Client: A tryptophan in one of the target's loops stands out at this site. The target is a MerR family transcriptional regulator from Actinomycetes, possibly just one domain, and the binder is a nanobody, numbered sequentially along its chain.

Target: MPDKVSTPGERSPWEDRSIPFYTIGQVSELLGLTPAALRRMEAEDVVAPERSEGGQRRYSRDEVELLRQAKELADEGITLPGVRKVLELRRQVDRLEDEIAMLREEQSETDT

Starting nanobody: QVQLQESGGGLVQAGGSLRLSCAASGSSIKYYFVGWYRQAPGKQREFVAISFFKGTVYAGSVKGRFTISRDNAKNTVYLQMNSLEPEDTAVYYCNVGSPRGSYWGQGTQVTVSA

Co-folded model of the target and the binder:
Amino acid sequence: MPDKVSTPGERSPWEDRSIPFYTIGQVSELLGLTPAALRRMEAEDVVAPERSEGGQRRYSRDEVELLRQAKELADEGITLPGVRKVLELRRQVDRLEDEIAMLREEQSETDT
Amino acid sequence: QVQLQESGGGLVQAGGSLRLSCAASGSSIKYYFVGWYRQAPGKQREFVAISFFKGTVYAGSVKGRFTISRDNAKNTVYLQMNSLEPEDTAVYYCNVGSPRGSYWGQGTQVTVSA
Repeated sequence: MPDKVSTPGERSPWEDRSIPFYTIGQVSELLGLTPAALRRMEAEDVVAPERSEGGQRRYSRDEVELLRQAKELADEGITLPGVRKVLELRRQVDRLEDEIAMLREEQSETDT
Repeated sequence: QVQLQESGGGLVQAGGSLRLSCAASGSSIKYYFVGWYRQAPGKQREFVAISFFKGTVYAGSVKGRFTISRDNAKNTVYLQMNSLEPEDTAVYYCNVGSPRGSYWGQGTQVTVSA
């Protein structure tokens, strides 16, 4: 395994899915969405990307994944307010599943 | 749980080409961020190429020379490296980013001689 960024408090975009990294042009390339569509999704609170010091939007890996899901829901004909609601619920489910997985691993370690 | 195995590194003269492979097992990587990163001696690891969904993104220093691609049937990611320069010398790592975590291969050495 390559060395991780091992210093506490250090963050890298390839280790921490929450770090803003991708420009709007890069997200447009990854997802096949126009920048206008991405701005509309921001206006509808699907994502809220941070801005760099130069004012450019920066998206995290998690935000790009949310935008991918939003694209698929919109392609199915769901309005952006509906897309936002579905994504909010999916995030809640993901958090609960992660919590369950962590609790199960703790139980497995203590059961040995 | 994703295990990654890189291959295809080696020694090549400047101007040459290499193709790196990263075979994944344990889970399909079709829907995950996959990418290539590199670390030269004494430098921090840097992003080289990323593939996600239907798109790709490249570091500026390799754009036009390197191409990331996937073969979903083989659960494998490739990095075609053309017009190699001595500055491309590094250990190259495959990375898969899933909702549960980040998985890395052991790395493959690429050395470009003048």

How do they meet?

Consultant: That tryptophan, the target's W14, lies against nanobody framework residues Y37, R45 and W104. CDR1 and CDR2 face the target's Y22 and nearby helices, while CDR3 reaches its R17. All structures and binding effects here are computed, and none is measured.

Client: What does S102L do to the nanobody?

Consultant: It is expected to reduce affinity. S102, in CDR3, only grazes the target's E15, and with leucine the complex has no reliable model. A greasy side chain may be ill suited beside that acid.

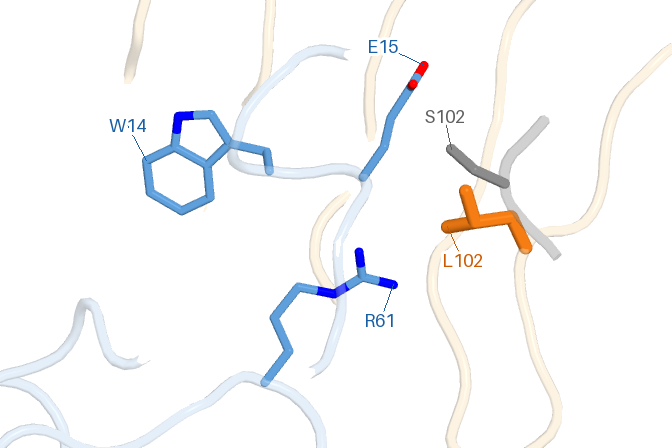
S102L near target W14, E15 and R61, with the old side chain gray, the new one orange and target residues blue. In every panel, a dashed line is a polar contact in that particular model; the description keeps to bonds found in a majority of the models.

Client: And I50R with S102F?

Consultant: The modelled interaction gets much weaker. I50, in CDR2, rests on the target's Y22, and the mutant cannot be placed with confidence. Arginine may bury a charge there, or phenylalanine may share leucine's difficulty at 102.

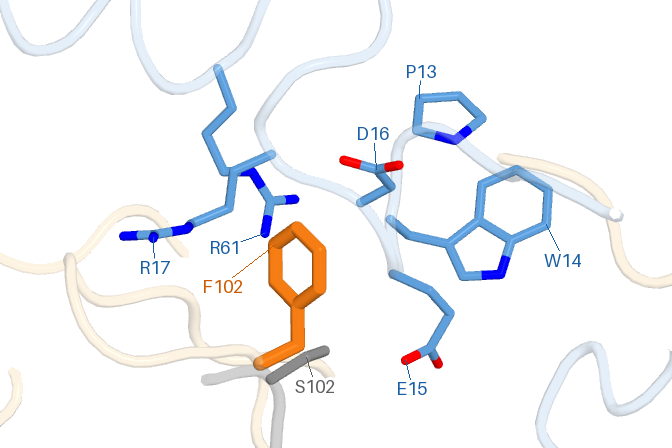
S102F overlaid on the earlier pose, with target P13 through R17 and R61.

Client: What about K54R and R100N?

Consultant: Predicted affinity is essentially unchanged. In CDR2, position 54 goes from brushing the target's L30 to a backbone hydrogen bond with it, but its positive charge sits near the target's K71. In CDR3, position 100 gives up salt bridges to the target's E97 and D98, while the nanobody's S102 settles against E15. Gains and losses may cancel.

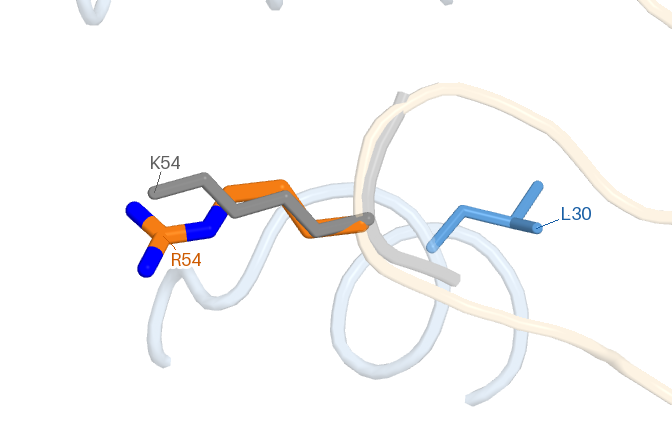
K54R beside target L30.

Client: How do F33M, K54E and G97D fare together?

Consultant: The modelled interaction stays about as strong. In CDR3, D97 forms salt bridges to the target's R17 and R61, where glycine scarcely reached R61. In CDR1, M33 keeps phenylalanine's contacts with target Y22 and R61 but loses V64. E54 makes a backbone hydrogen bond to target L30. However, the nanobody's P99 loses its hydrogen bond to R17, and its W104 leaves E15, perhaps offsetting the gains. The starting sequence remains the best design so far.

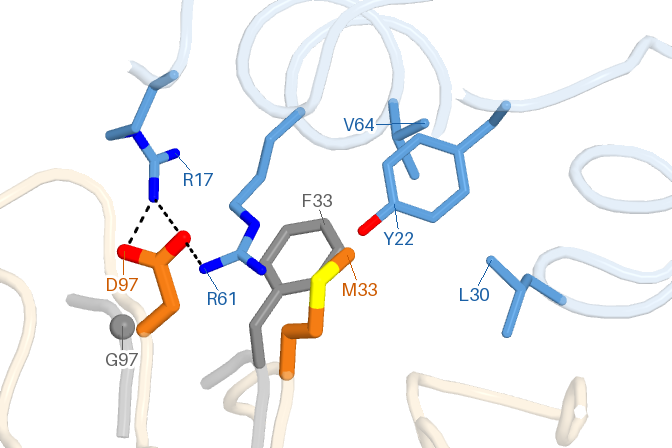
F33M and G97D with target R17, Y22, L30, R61 and V64.

Client: What happens with F52P?

Consultant: It is a far poorer predicted binder. F52, in CDR2, lies against the target's L31, V64, E65 and R68, and no dependable pose emerges without it. Proline probably cannot cover that surface and may distort the loop.

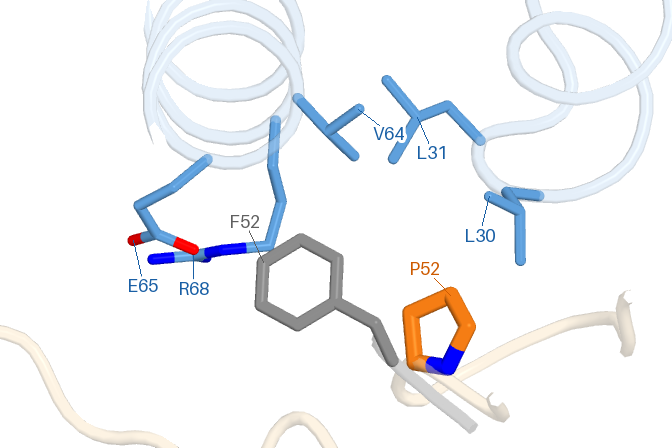
F52P among target L30, L31, V64, E65 and R68.

Client: Suppose we combine F53S, G55F and G97A?

Consultant: That is computed to be strongly unfavorable. In CDR2, F53 covers the target's L31, R68 and K71, and G55 hydrogen-bonds to the L30 backbone. G97 hardly contributes contact. The mutant's placement is uncertain, so lost aromatic packing and crowding at 55 are only candidate causes.

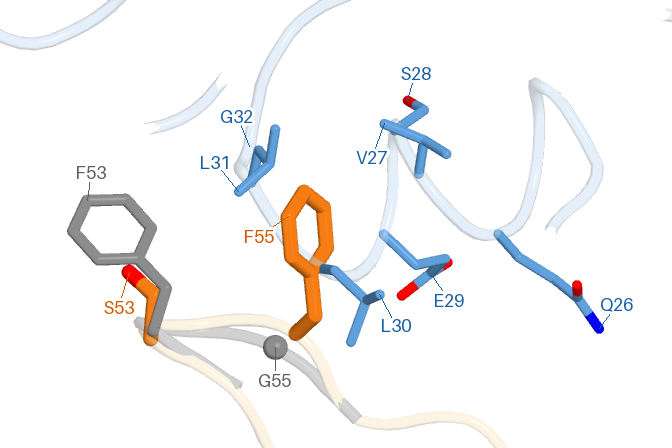
F53S and G55F overlaid on the earlier pose, with target Q26 through G32.

Client: And N95P?

Consultant: The modelled interaction gets weaker, with no trustworthy pose. N95, at the base of CDR3, only skims the target's R61, so contacts explain little. Proline may disturb the strand supporting the loop.

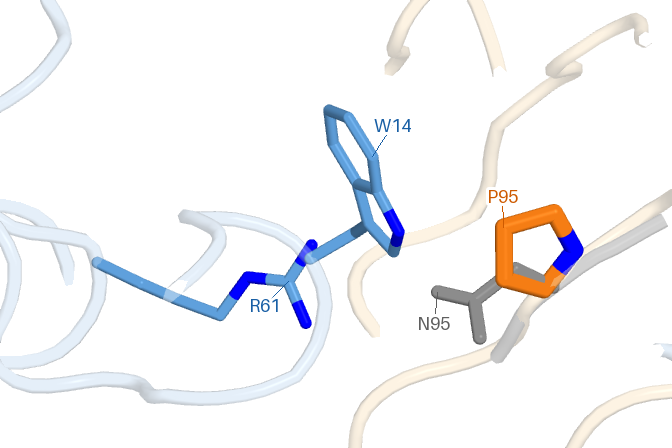
N95P overlaid on the earlier pose, with target W14 and R61.

Client: What about F53A alone?

Consultant: It is expected to reduce affinity sharply. Alanine removes the ring that lies on the target's L31 and the long side chains of R68 and K71, and the complex no longer models convincingly. That suggests the ring is an anchor, and that losing it could suffice to explain the mutant containing F53S.

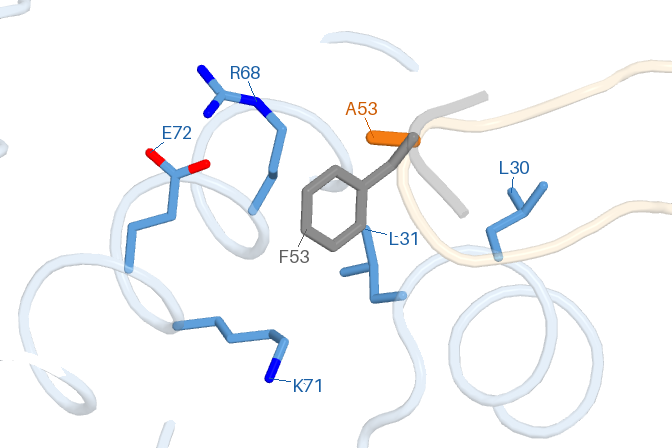
F53A overlaid on the earlier pose, with target L30, L31, R68, K71 and E72.

Client: How about F33M, G97D and S102N?

Consultant: This mutant is a better predicted binder and becomes the best design so far. D97 again bridges the target's R17 and R61, M33 holds Y22 and R61, and the same P99 and W104 contacts disappear. Now N102 hydrogen-bonds to the backbone of target W14, where serine only grazed E15, and the nanobody's K54 meets target L31. Compared with the earlier F33M and G97D mutant, the difference could come from adding N102, keeping K54, or both.

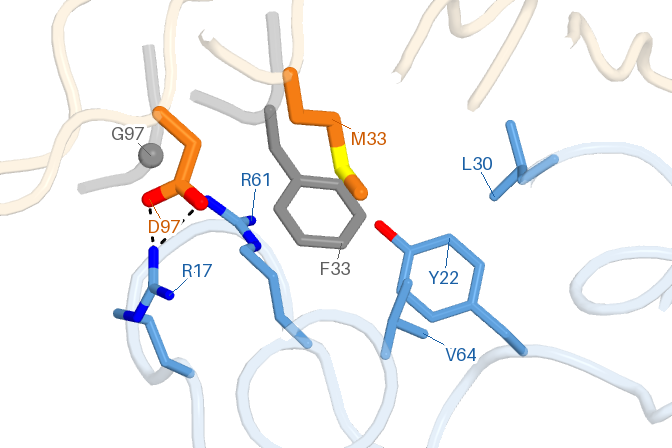
F33M and G97D with target R17, Y22, L30, R61 and V64.

Client: With those carried forward, what do Y32F and S98N do?

Consultant: They are expected to enhance affinity, so both join the best design so far. In CDR3, N98 gains a hydrogen bond through backbone to the target's R17, which serine only brushed. Position 32, in CDR1, has no consistent target contact with either ring. The new bond is a plausible cause, though the edits are not separated.

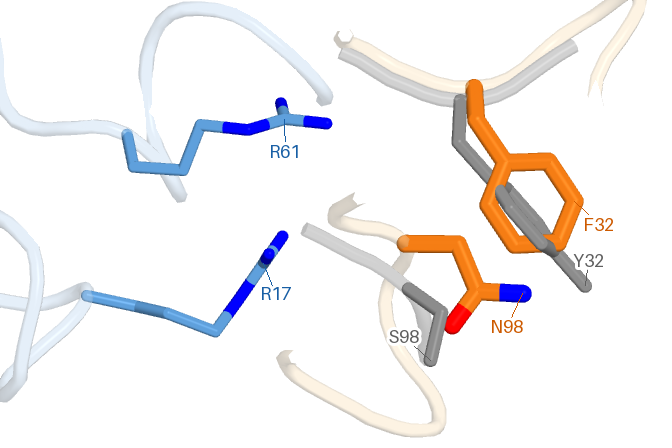
S98N and Y32F with target R17 and R61.

Client: And T56Y, N98Y and P99Q?

Consultant: The combination is computed to be unfavorable. Y98 loses the bond to target R17, and Q99 gives up proline's packing on target E65. In CDR2, Y56 stays as marginal to target E29 and L30 as threonine. The nanobody's R100 gains a salt bridge to the target's D98, apparently too little compensation.

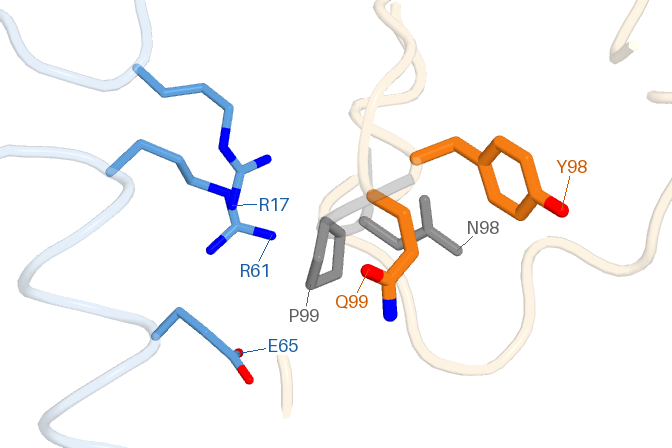
P99Q and N98Y with target R17, R61 and E65.

Client: What follows from G55Y and V57D?

Consultant: The modelled interaction becomes far weaker, and the pose is unresolved. G55 bonds to the target's L30 backbone, while V57, also in CDR2, contacts Q26, E29 and L30. Tyrosine may crowd that close approach, and aspartate would put a negative charge near E29. Either could be responsible.

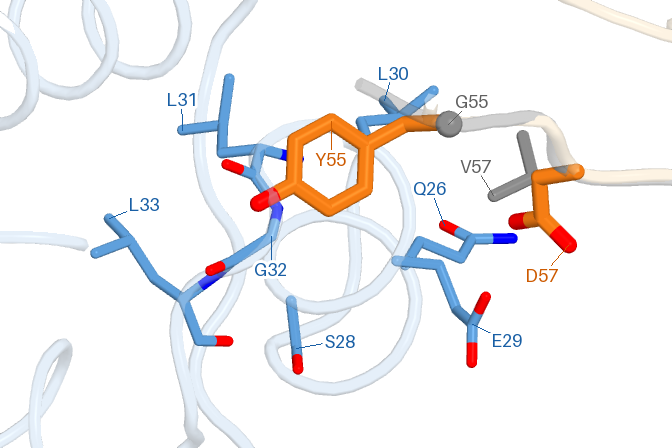
V57D and G55Y overlaid on the earlier pose, with target Q26 and S28 through L33.

Client: What does D97Y do?

Consultant: It makes a much poorer predicted binder, without a credible pose. Tyrosine cannot replace aspartate's salt bridges to the target's R17 and R61. Since the starting design manages with glycine here, the ring's bulk probably matters as well as the lost charge.

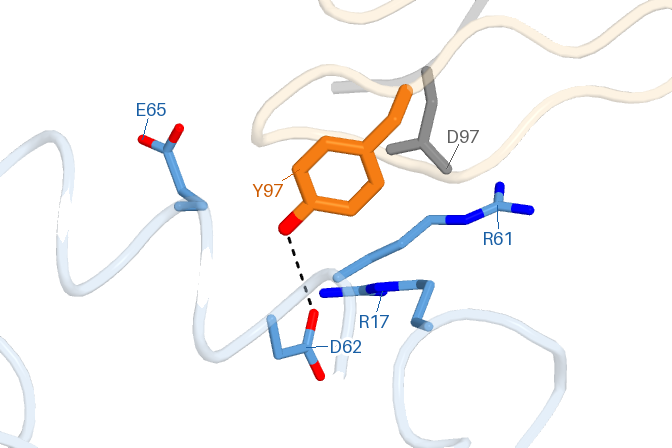
D97Y with target R17, R61, D62 and E65.

Client: And M33I, F53W and P99K?

Consultant: Together they are expected to reduce affinity greatly. They alter M33's contact with target Y22 and R61, F53's with L31, R68, K71 and E72, and P99's with E65. No pose is well supported. Tryptophan may be too large, but isoleucine's branching or the loss of proline's rigidity could also be at fault.

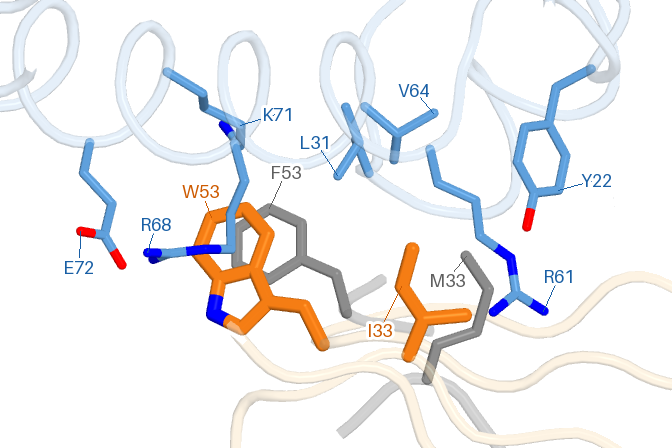
F53W and M33I with target Y22, L31, R61, V64, R68, K71 and E72.

Client: How does F52L with K54Y come out?

Consultant: It is computed to be highly unfavorable, and its placement is unreliable. F52 covers the target's L31, V64 and R68, while K54 bonds to the L30 backbone and touches L31 and K71. Leucine may fill less space than the ring, or tyrosine may fit badly at 54, although arginine and glutamate appear there in mutants with little predicted change.

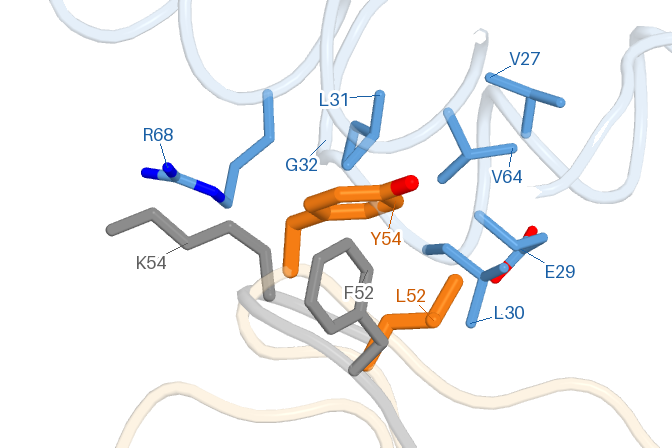
K54Y and F52L overlaid on the earlier pose, with target V27, E29 through G32, V64 and R68.

Client: What about V57I?

Consultant: The modelled interaction gets stronger, making this the best design so far. Isoleucine keeps valine's contacts with the target's Q26, E29 and L30 and also reaches Y22. Its extra carbon seems to fill available space while preserving the branched, nonpolar shape.

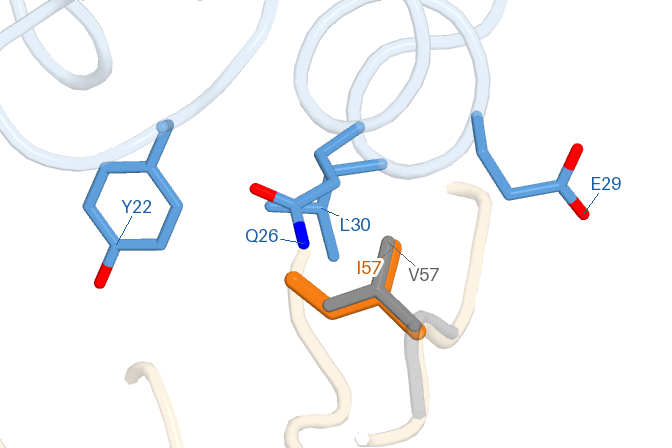
V57I with target Y22, Q26, E29 and L30.

Client: And I50T, F53P and P99N?

Consultant: That mutant is a far poorer predicted binder, with no settled pose. The edits disturb I50's packing on target Y22, F53's on L31, R68, K71 and E72, and P99's on E65. Given F53A, losing the ring may be enough, though the others could contribute.

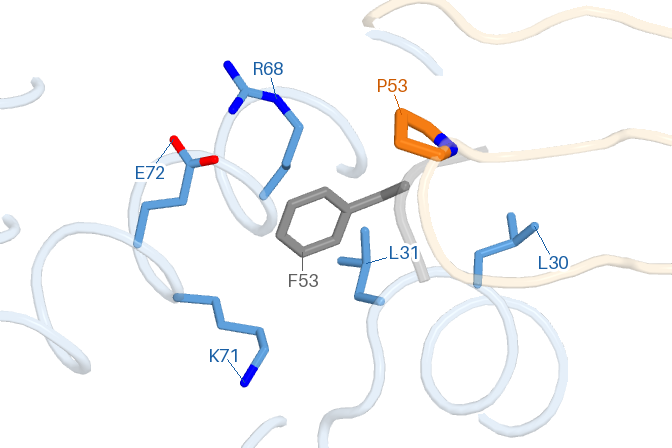
F53P overlaid on the earlier pose, with target L30, L31, R68, K71 and E72.

Client: Which design is best overall?

Consultant: The one carrying Y32F, F33M, V57I, G97D, S98N and S102N. It is a far better predicted binder than the start, and its interface is modelled with confidence.

Final nanobody: QVQLQESGGGLVQAGGSLRLSCAASGSSIKYFMVGWYRQAPGKQREFVAISFFKGTIYAGSVKGRFTISRDNAKNTVYLQMNSLEPEDTAVYYCNVDNPRGNYWGQGTQVTVSA

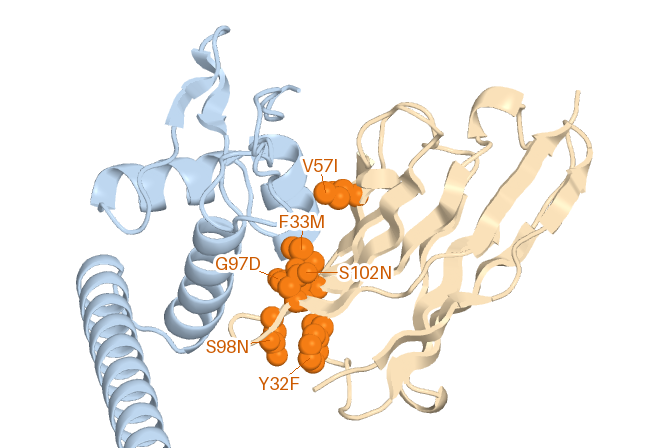
The final complex, with the target pale blue, the nanobody pale orange and side chains that differ from the start as orange spheres.

Client: So what does this target want from a binder?

Consultant: The predictions favor phenylalanines at nanobody positions 52 and 53, covering the target's L31 and the helix bearing V64, R68 and K71. They favor nonpolar side chains around target Y22, here M33, I50 and I57, with the backbone of K54 and G55 bonded to target L30. In CDR3, they favor a small acid at 97 pairing with target R17 and R61, alongside N98 bonded to R17 and P99 against E65. Framework Y37, R45 and W104 cradle target W14, and F47 meets target F21, though no edit tests these.

The clearest things to avoid are shrinking F53, proline at 52 or 95, tyrosine at 97 and leucine at 102. Bulk at 55 and charge at 50 or 57 also look unfavorable in the predictions, but that evidence comes only from combined edits.